# Minibinder variants against trafficking protein particle complex subunit 6B

The target was trafficking protein particle complex subunit 6B from Pancrustacea.

Target sequence: MSEEILFDCLHAEIVNYCLDSNKEHDLATLEYIGFTTGYRLIERLTREVSRFKDELETMKFICTDFWMLIYKKQVDNLRTNNHGMYVVQDKAFRFLTRISPGTKQLEHAPKFVAFTCGLVRGALSNLGINSTVTAEVQSIPACKFHIEVNRN

Starting minibinder sequence: NLALDQLKELAKIFSKKDKAVGKFVKKKAKELEKLLKDTDDEEEKDVVTAKFLAKAFSEGFYFADKHPKSKATAIEVIVKLLDVFIEMMN

Co-folded model of the target and the binder:
Amino acid sequence: MSEEILFDCLHAEIVNYCLDSNKEHDLATLEYIGFTTGYRLIERLTREVSRFKDELETMKFICTDFWMLIYKKQVDNLRTNNHGMYVVQDKAFRFLTRISPGTKQLEHAPKFVAFTCGLVRGALSNLGINSTVTAEVQSIPACKFHIEVNRN
Amino acid sequence: NLALDQLKELAKIFSKKDKAVGKFVKKKAKELEKLLKDTDDEEEKDVVTAKFLAKAFSEGFYFADKHPKSKATAIEVIVKLLDVFIEMMN
């Protein structure tokens, strides 16, 4: 009960902040806040979970348990080139379902996905995986998250 | 209330770091305290606390926008408010 209410309230306030047309939004700050949130959430979510078998199993956990915690659904599609590139697709992304489709609304899409790009990067960082996460929104409410694992 | 206790602690910490940020957090702690006193039902207290924290989170962004000299410290508060939010997940 309280977890569902907390995330629903947080989502509503993030949407309201992003929809304020009189404000320029700091996407880097939104991504950073997402990073710290995802790092802490995955840490709590994996306290009683055994080590993941490999990188793919880690990505599957992000697409299932982590996504369910935050967005109350699993990711719709996970693809990989087996060389450290993953594409995570959500066909009805929660932050985008509340805005009207249209060219004008597409220019606002980066601020709705920046927080979630951070969430994924932070969760993966906690699990020992350095990554670059970007998002692609071609038609609202669908979103693709491109995850590139960095092997430095 | 765990959230109220944590907001009071943050007010003490950030009052030492930045006067404007400390005042913001202290104001939020006082507002939550009054809200909880005006709420009799224990289950309703959880709901009103969640709504308050979510609002305080967005107000933190607006505060940072209005106070550019305090922006770095304000972002620290926003992160700490998310920590309080995460602790409520239990």

All structures and binding effects described here were inferred by computation, not observed in experiments.

## 1. I78A

The starting design served as the first baseline. Its I78, in helix 4, lay against target I33 and was shortened to alanine. Predicted binding for I78A versus the baseline was equivalent.

A78 made no lasting contact with the target, while binder L82 gained one with target T36, among other shifts. The contact between I78 and the target therefore seemed dispensable. The mutation was not carried forward.

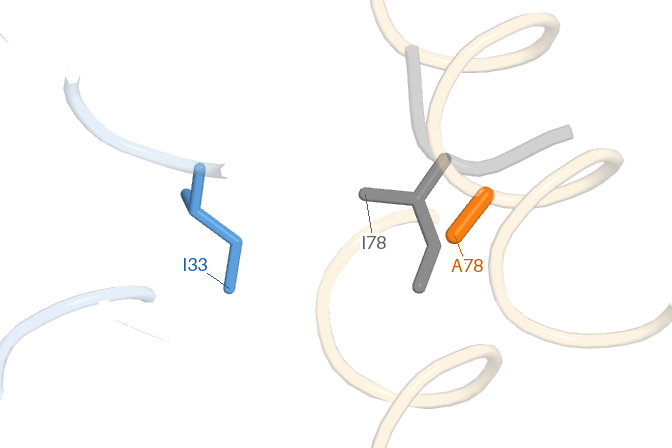
I78A beside target I33, with the old side chain in gray, the new one in orange and the target residue in blue. Each close-up shows one of several predicted models, with close polar atoms joined by dashes; only those that persist from model to model count as bonds in the text.

## 2. A54Y

A54Y placed tyrosine in binder helix 3, where alanine had rested on target C9 and E13. Next to the baseline, the variant was predicted to bind far worse.

The model gave no reliable bound arrangement, so new contacts could not be assigned. Most likely the helices approached too closely here to admit an aromatic ring. A54 was retained.

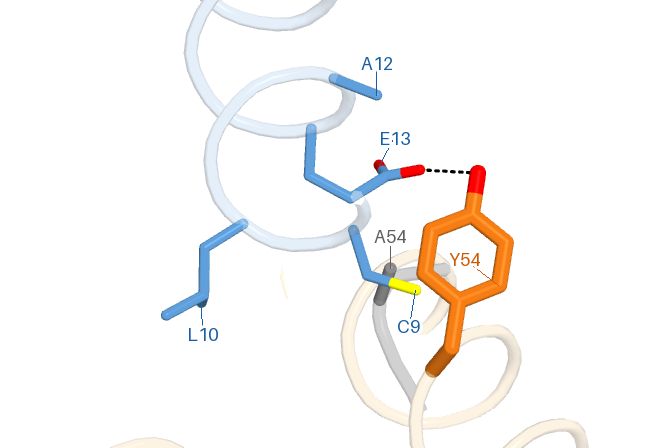
A54Y with target C9, L10, A12 and E13.

## 3. F61L

Binder F61, in helix 3, contacted target Y17, T29 and L30. When the F61L variant was set against the baseline, its computed binding was superior.

L61 kept target Y17 and L30 but lost T29, and binder D65 gained packing against target Y17. Leucine may have fitted this largely hydrophobic patch more easily than a rigid ring. This design became the baseline.

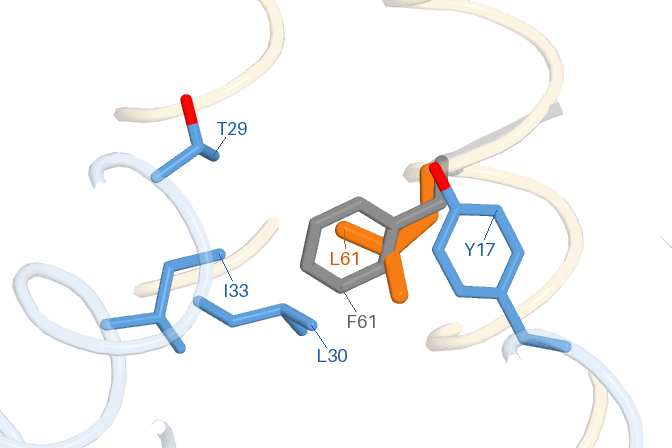
F61L with target Y17, T29, L30 and I33.

## 4. F85M

In the baseline, F85 of binder helix 4 leaned on target L6. The modelled complex with the binder bearing F85M was likely tighter than the baseline complex.

M85 also touched target L6, so the contacts alone did not explain the gain. A flexible, unbranched side chain may have adapted better to the same nonpolar surface. F85M was carried forward.

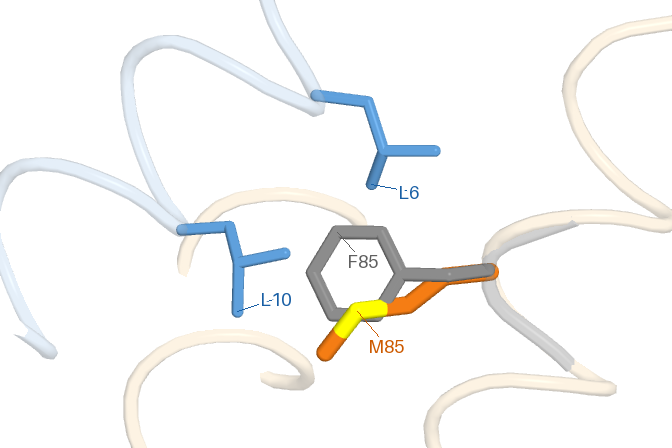
F85M near target L6 and L10.

## 5. M89R

Binder M89, in the loop after helix 4, sat among target E3, L6, F7, L41 and L69. Introducing M89R greatly decreased predicted affinity relative to the baseline.

Of those contacts, R89 kept only target E3, and its positive charge came close to that of target R44. Lost hydrophobic packing and charge repulsion probably both contributed. M89 stayed in place.

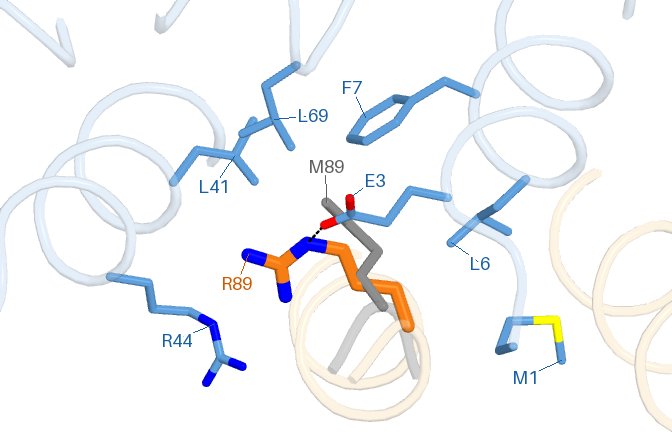
M89R with target M1, E3, L6, F7, L41, R44 and L69.

## 6. I75V and M88N

This design combined I75V and M88N in binder helix 4. I75 had touched target T29 and Y32, and M88 had touched target M1. Expected binding for the pair versus the baseline was stronger.

V75 kept target Y32, while N88 stayed against target M1 and formed a backbone-to-backbone hydrogen bond with it. Binder M89 lost target L41. The new bond may have steadied the target's N-terminus, but neither mutation was tested alone, so neither could be credited. Both entered the baseline.

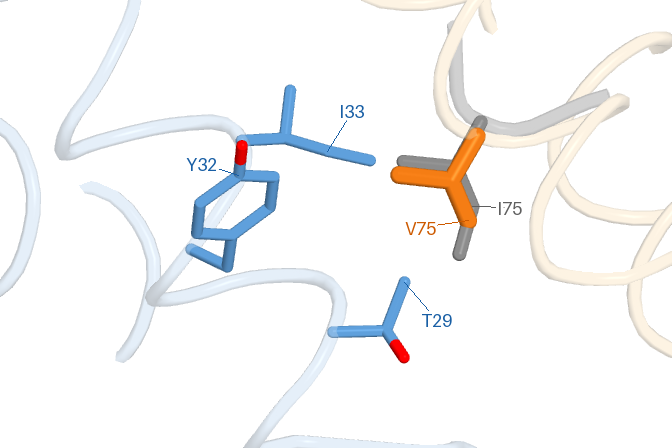
I75V with target T29, Y32 and I33.

## 7. L82T

L82T put a smaller, more polar residue into binder helix 4, where leucine had met target L10. Compared with the baseline, the variant bound better in the model.

T82 only grazed target I33 and T37. Elsewhere, binder A50, L53 and A54 gained contacts with target L6, M1 and L10, respectively, and binder N88 stopped packing against target M1. Removing bulk may have let helix 3 settle closer to the target. L82T was adopted.

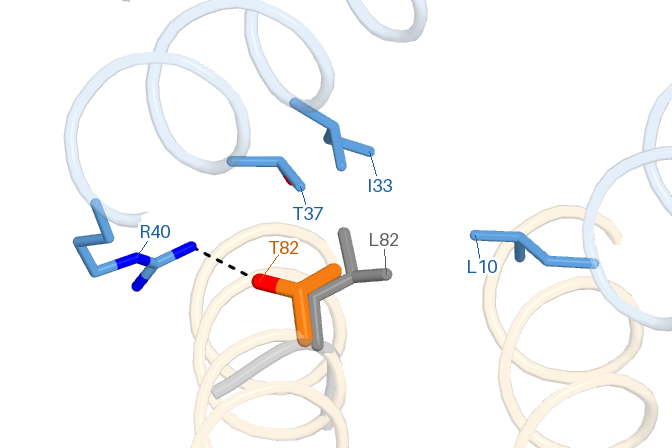
L82T with target L10, I33, T37 and R40.

## 8. M85I

Binder M85, in helix 4, now reached both target L6 and L10. Set against the baseline, the M85I variant showed inferior predicted binding.

I85 held target L6 but lost L10, although binder I86 and N88 gained contacts with target T37 and M1. Since methionine had also outperformed phenylalanine, the site appeared to prefer a long, flexible chain to a branched or aromatic one. M85 was kept.

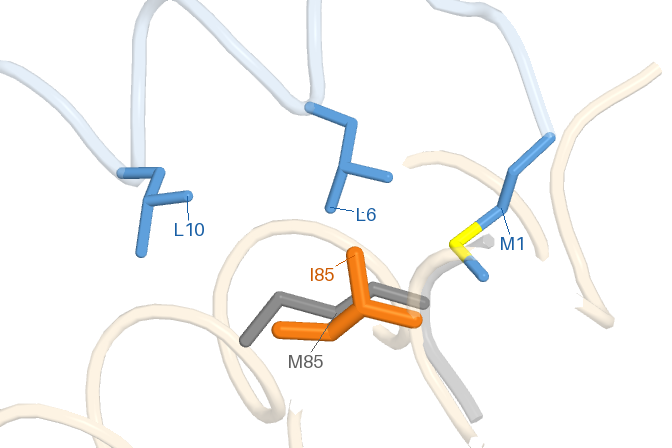
M85I near target M1, L6 and L10.

## 9. I78W

I78W enlarged the side chain in binder helix 4 that lay on target I33. The predicted complex was likely much looser than with the baseline.

W78 touched target T29 as well as I33. Binder V75 lost its own contact with target T29, and binder Y62 gained target K23. Given that alanine had been tolerated earlier, excess bulk between the helices was the probable cause. The baseline kept I78.

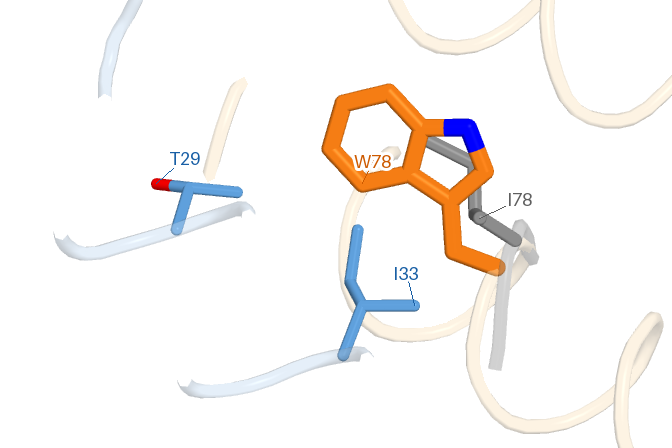
I78W beside target T29 and I33.

## 10. Y62R

Binder Y62, in helix 3, rested against target Y17 and D20 and hydrogen-bonded to the latter. Introducing Y62R left computed affinity essentially unchanged from the baseline.

R62 maintained contact with target Y17 and formed a salt bridge with target D20. One polar interaction apparently replaced another of similar value. The mutation was not adopted.

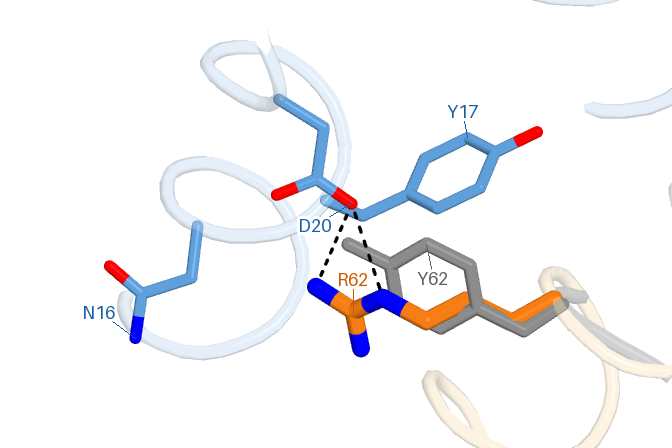
Y62R with target N16, Y17 and D20.

## 11. E87D

E87D shortened an acidic side chain in binder helix 4 that had no persistent contact with the target. Predicted binding versus the baseline was about equivalent.

D87 formed a salt bridge with target R40. Such pairs often add little at a protein surface, where water competes for both charges, which may explain the result. E87 remained.

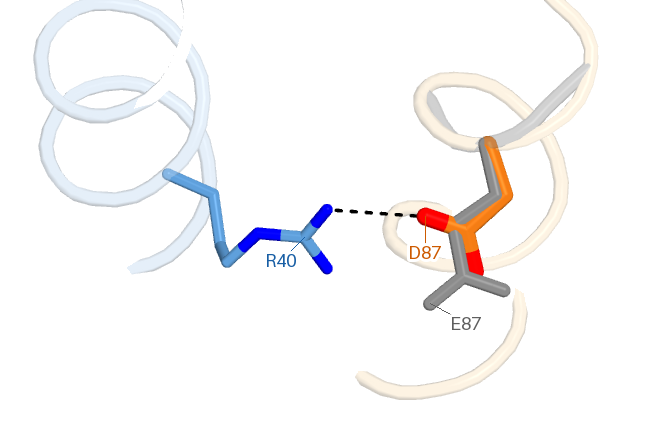
E87D beside target R40.

## 12. D46L

Binder D46, in helix 3, contacted target M1 and was exchanged for leucine. Next to the baseline, the D46L variant was expected to bind about equally well.

L46 only brushed target M1, and binder T49 lost its contact with that residue. The leucine probably buried too little surface at this edge of the interface to matter. The baseline was unchanged.

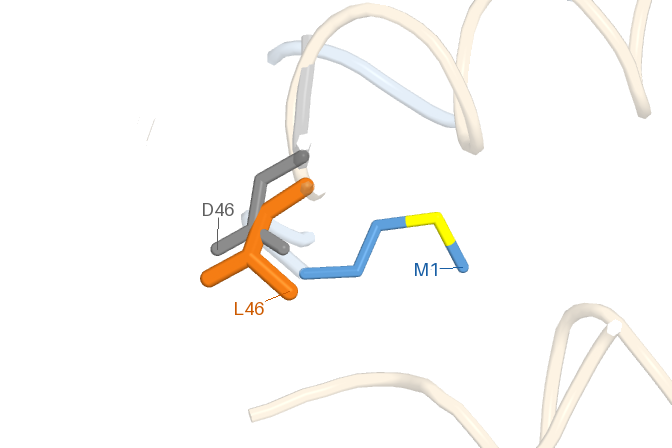
D46L near target M1.

## 13. K55R

K55 of binder helix 3 lay along target E13 and formed a salt bridge with it. When the K55R variant was compared with the baseline, its modelled binding was indistinguishable.

R55 still touched target E13 but made no salt bridge, suggesting that this ion pair contributed little. K55 was retained.

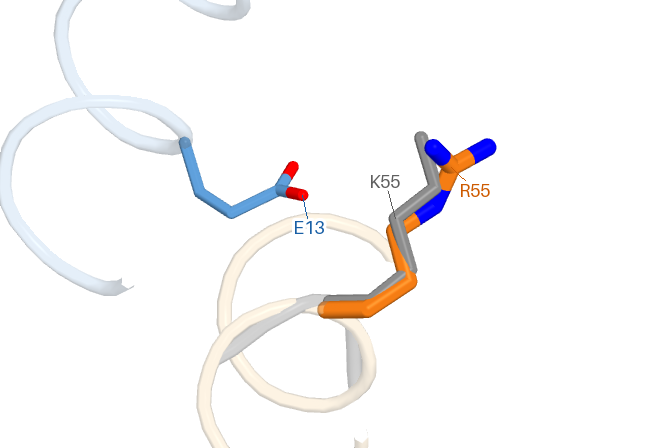
K55R beside target E13.

## 14. S58H

Binder S58, in helix 3, touched target E13 and hydrogen-bonded to it. The computed complex with the binder bearing S58H was likely no different in strength from the baseline complex.

H58 preserved the hydrogen bond and also reached target N16 and Y17. However, binder K55 lost its salt bridge to target E13, and binder T49 and L53 lost target M1. These gains and losses may have cancelled. S58 was kept.

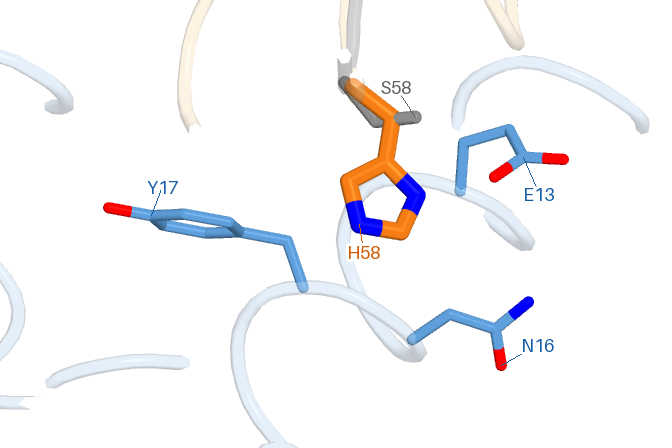
S58H with target E13, N16 and Y17.

## 15. Y62L

In helix 3, binder Y62 provided packing against target Y17 and D20, along with a hydrogen bond to the aspartate. Introducing Y62L left predicted affinity near the baseline level.

L62 contacted only target Y17. Because a leucine side chain cannot form hydrogen bonds, the link to target D20 appeared unnecessary. The mutation was not carried forward.

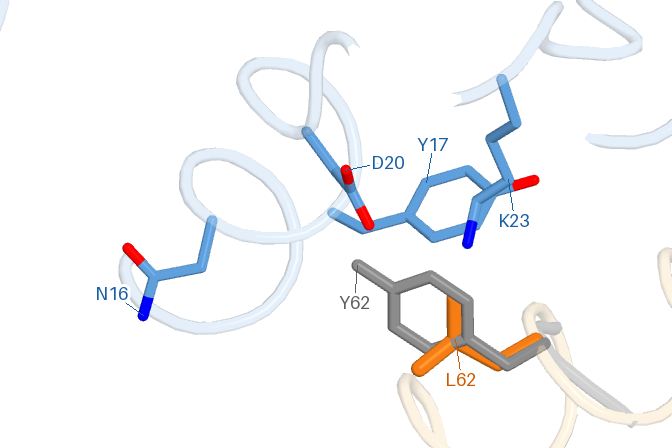
Y62L with target N16, Y17, D20 and K23.

## 16. V75W

V75W placed tryptophan in binder helix 4, where valine had sat against target T29 and Y32. Computed binding versus the baseline was weaker.

W75 kept target T29 but exchanged Y32 for I33, and binder I86 gained target T37. As at binder position 78, the large ring may have disturbed the fit between the helices. V75 stayed.

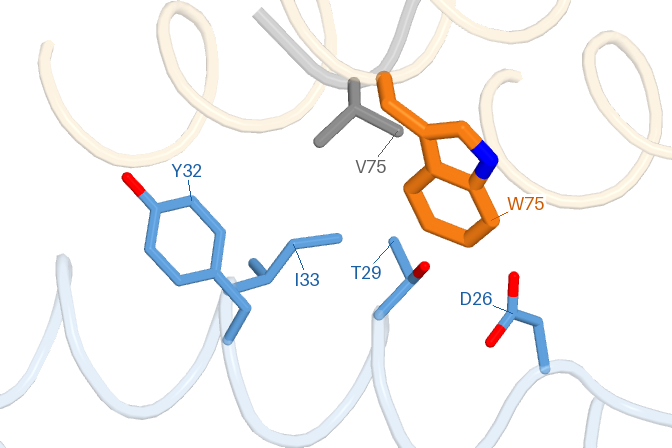
V75W with target D26, T29, Y32 and I33.

## 17. Y62K

Y62K substituted lysine for the tyrosine in binder helix 3 that engaged target Y17 and D20. Alongside the baseline, the variant was predicted to bind equally well.

K62 lay against target Y17 and, despite its charge, formed no salt bridge with target D20. Every residue tested here preserved the contact with target Y17, which may have been all the position needed. Y62 was retained.

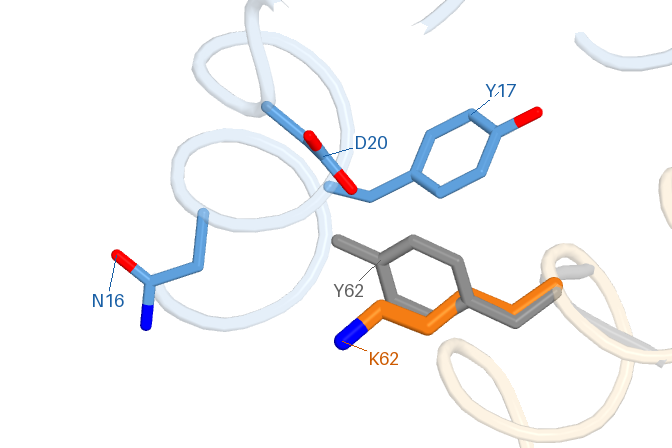
Y62K near target N16, Y17 and D20.

## 18. A50V

Binder A50, in helix 3, was tucked against target M1 and L6. Set against the baseline, the A50V variant had inferior modelled binding.

V50 touched target I5 and L6 but not M1. Binder D46 and L53 also lost target M1, and binder K51 lost target C9. Even this modest enlargement may have pushed helix 3 away from the target. A50 was kept.

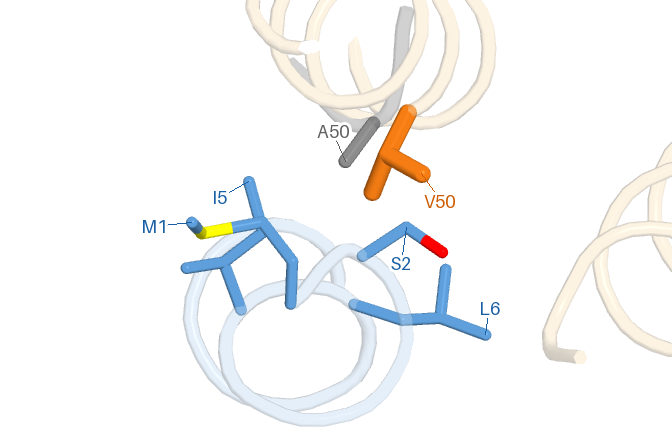
A50V with target M1, S2, I5 and L6.

## Overall best design

Design 7 ranked best, carrying F61L, I75V, L82T, F85M and M88N. It was predicted to bind far better than the starting design, and its interface was modelled with confidence.

Final sequence: NLALDQLKELAKIFSKKDKAVGKFVKKKAKELEKLLKDTDDEEEKDVVTAKFLAKAFSEGLYFADKHPKSKATAVEVIVKLTDVMIENMN

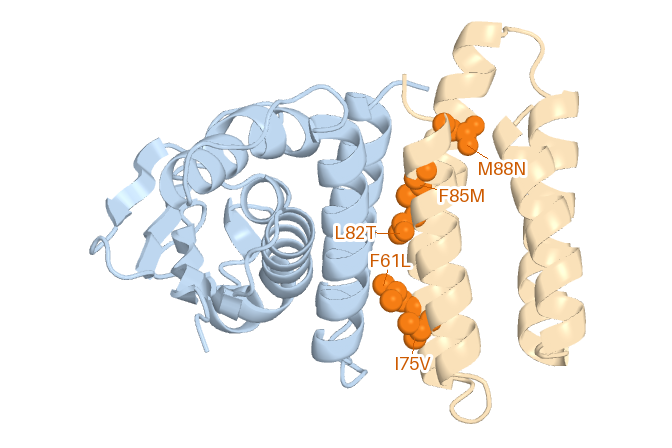
The final complex, with the target in pale blue, the binder in pale orange and side chains that differ from the start as orange spheres.

## What the predictions favored

The predictions favored two binder helices laid closely over the hydrophobic surface around target L6, L10 and I33. Alanine suited binder positions 50 and 54, where space appeared limited. Leucine was preferred to phenylalanine at 61, and threonine to leucine at 82. Flexible methionines suited 85, facing target L6 and L10, and 89, facing target L6, F7 and L41. Binder V75 and N88 were supported as a pair.

Binder F57 covered target L10, I14 and I33, and binder I86 met target R40 and L41. Binder K71 and D83 formed salt bridges with target D26 and R40. None of these was varied, so their importance remained untested. Binder positions 46, 55, 58, 62 and 87 tolerated the substitutions tried, and new salt bridges at 62 and 87 brought no predicted gain.

The changes to avoid, according to the predictions, were added bulk at binder positions 50, 54, 75 and 78, a branched or aromatic residue at 85, and a positive charge at 89 near target R44.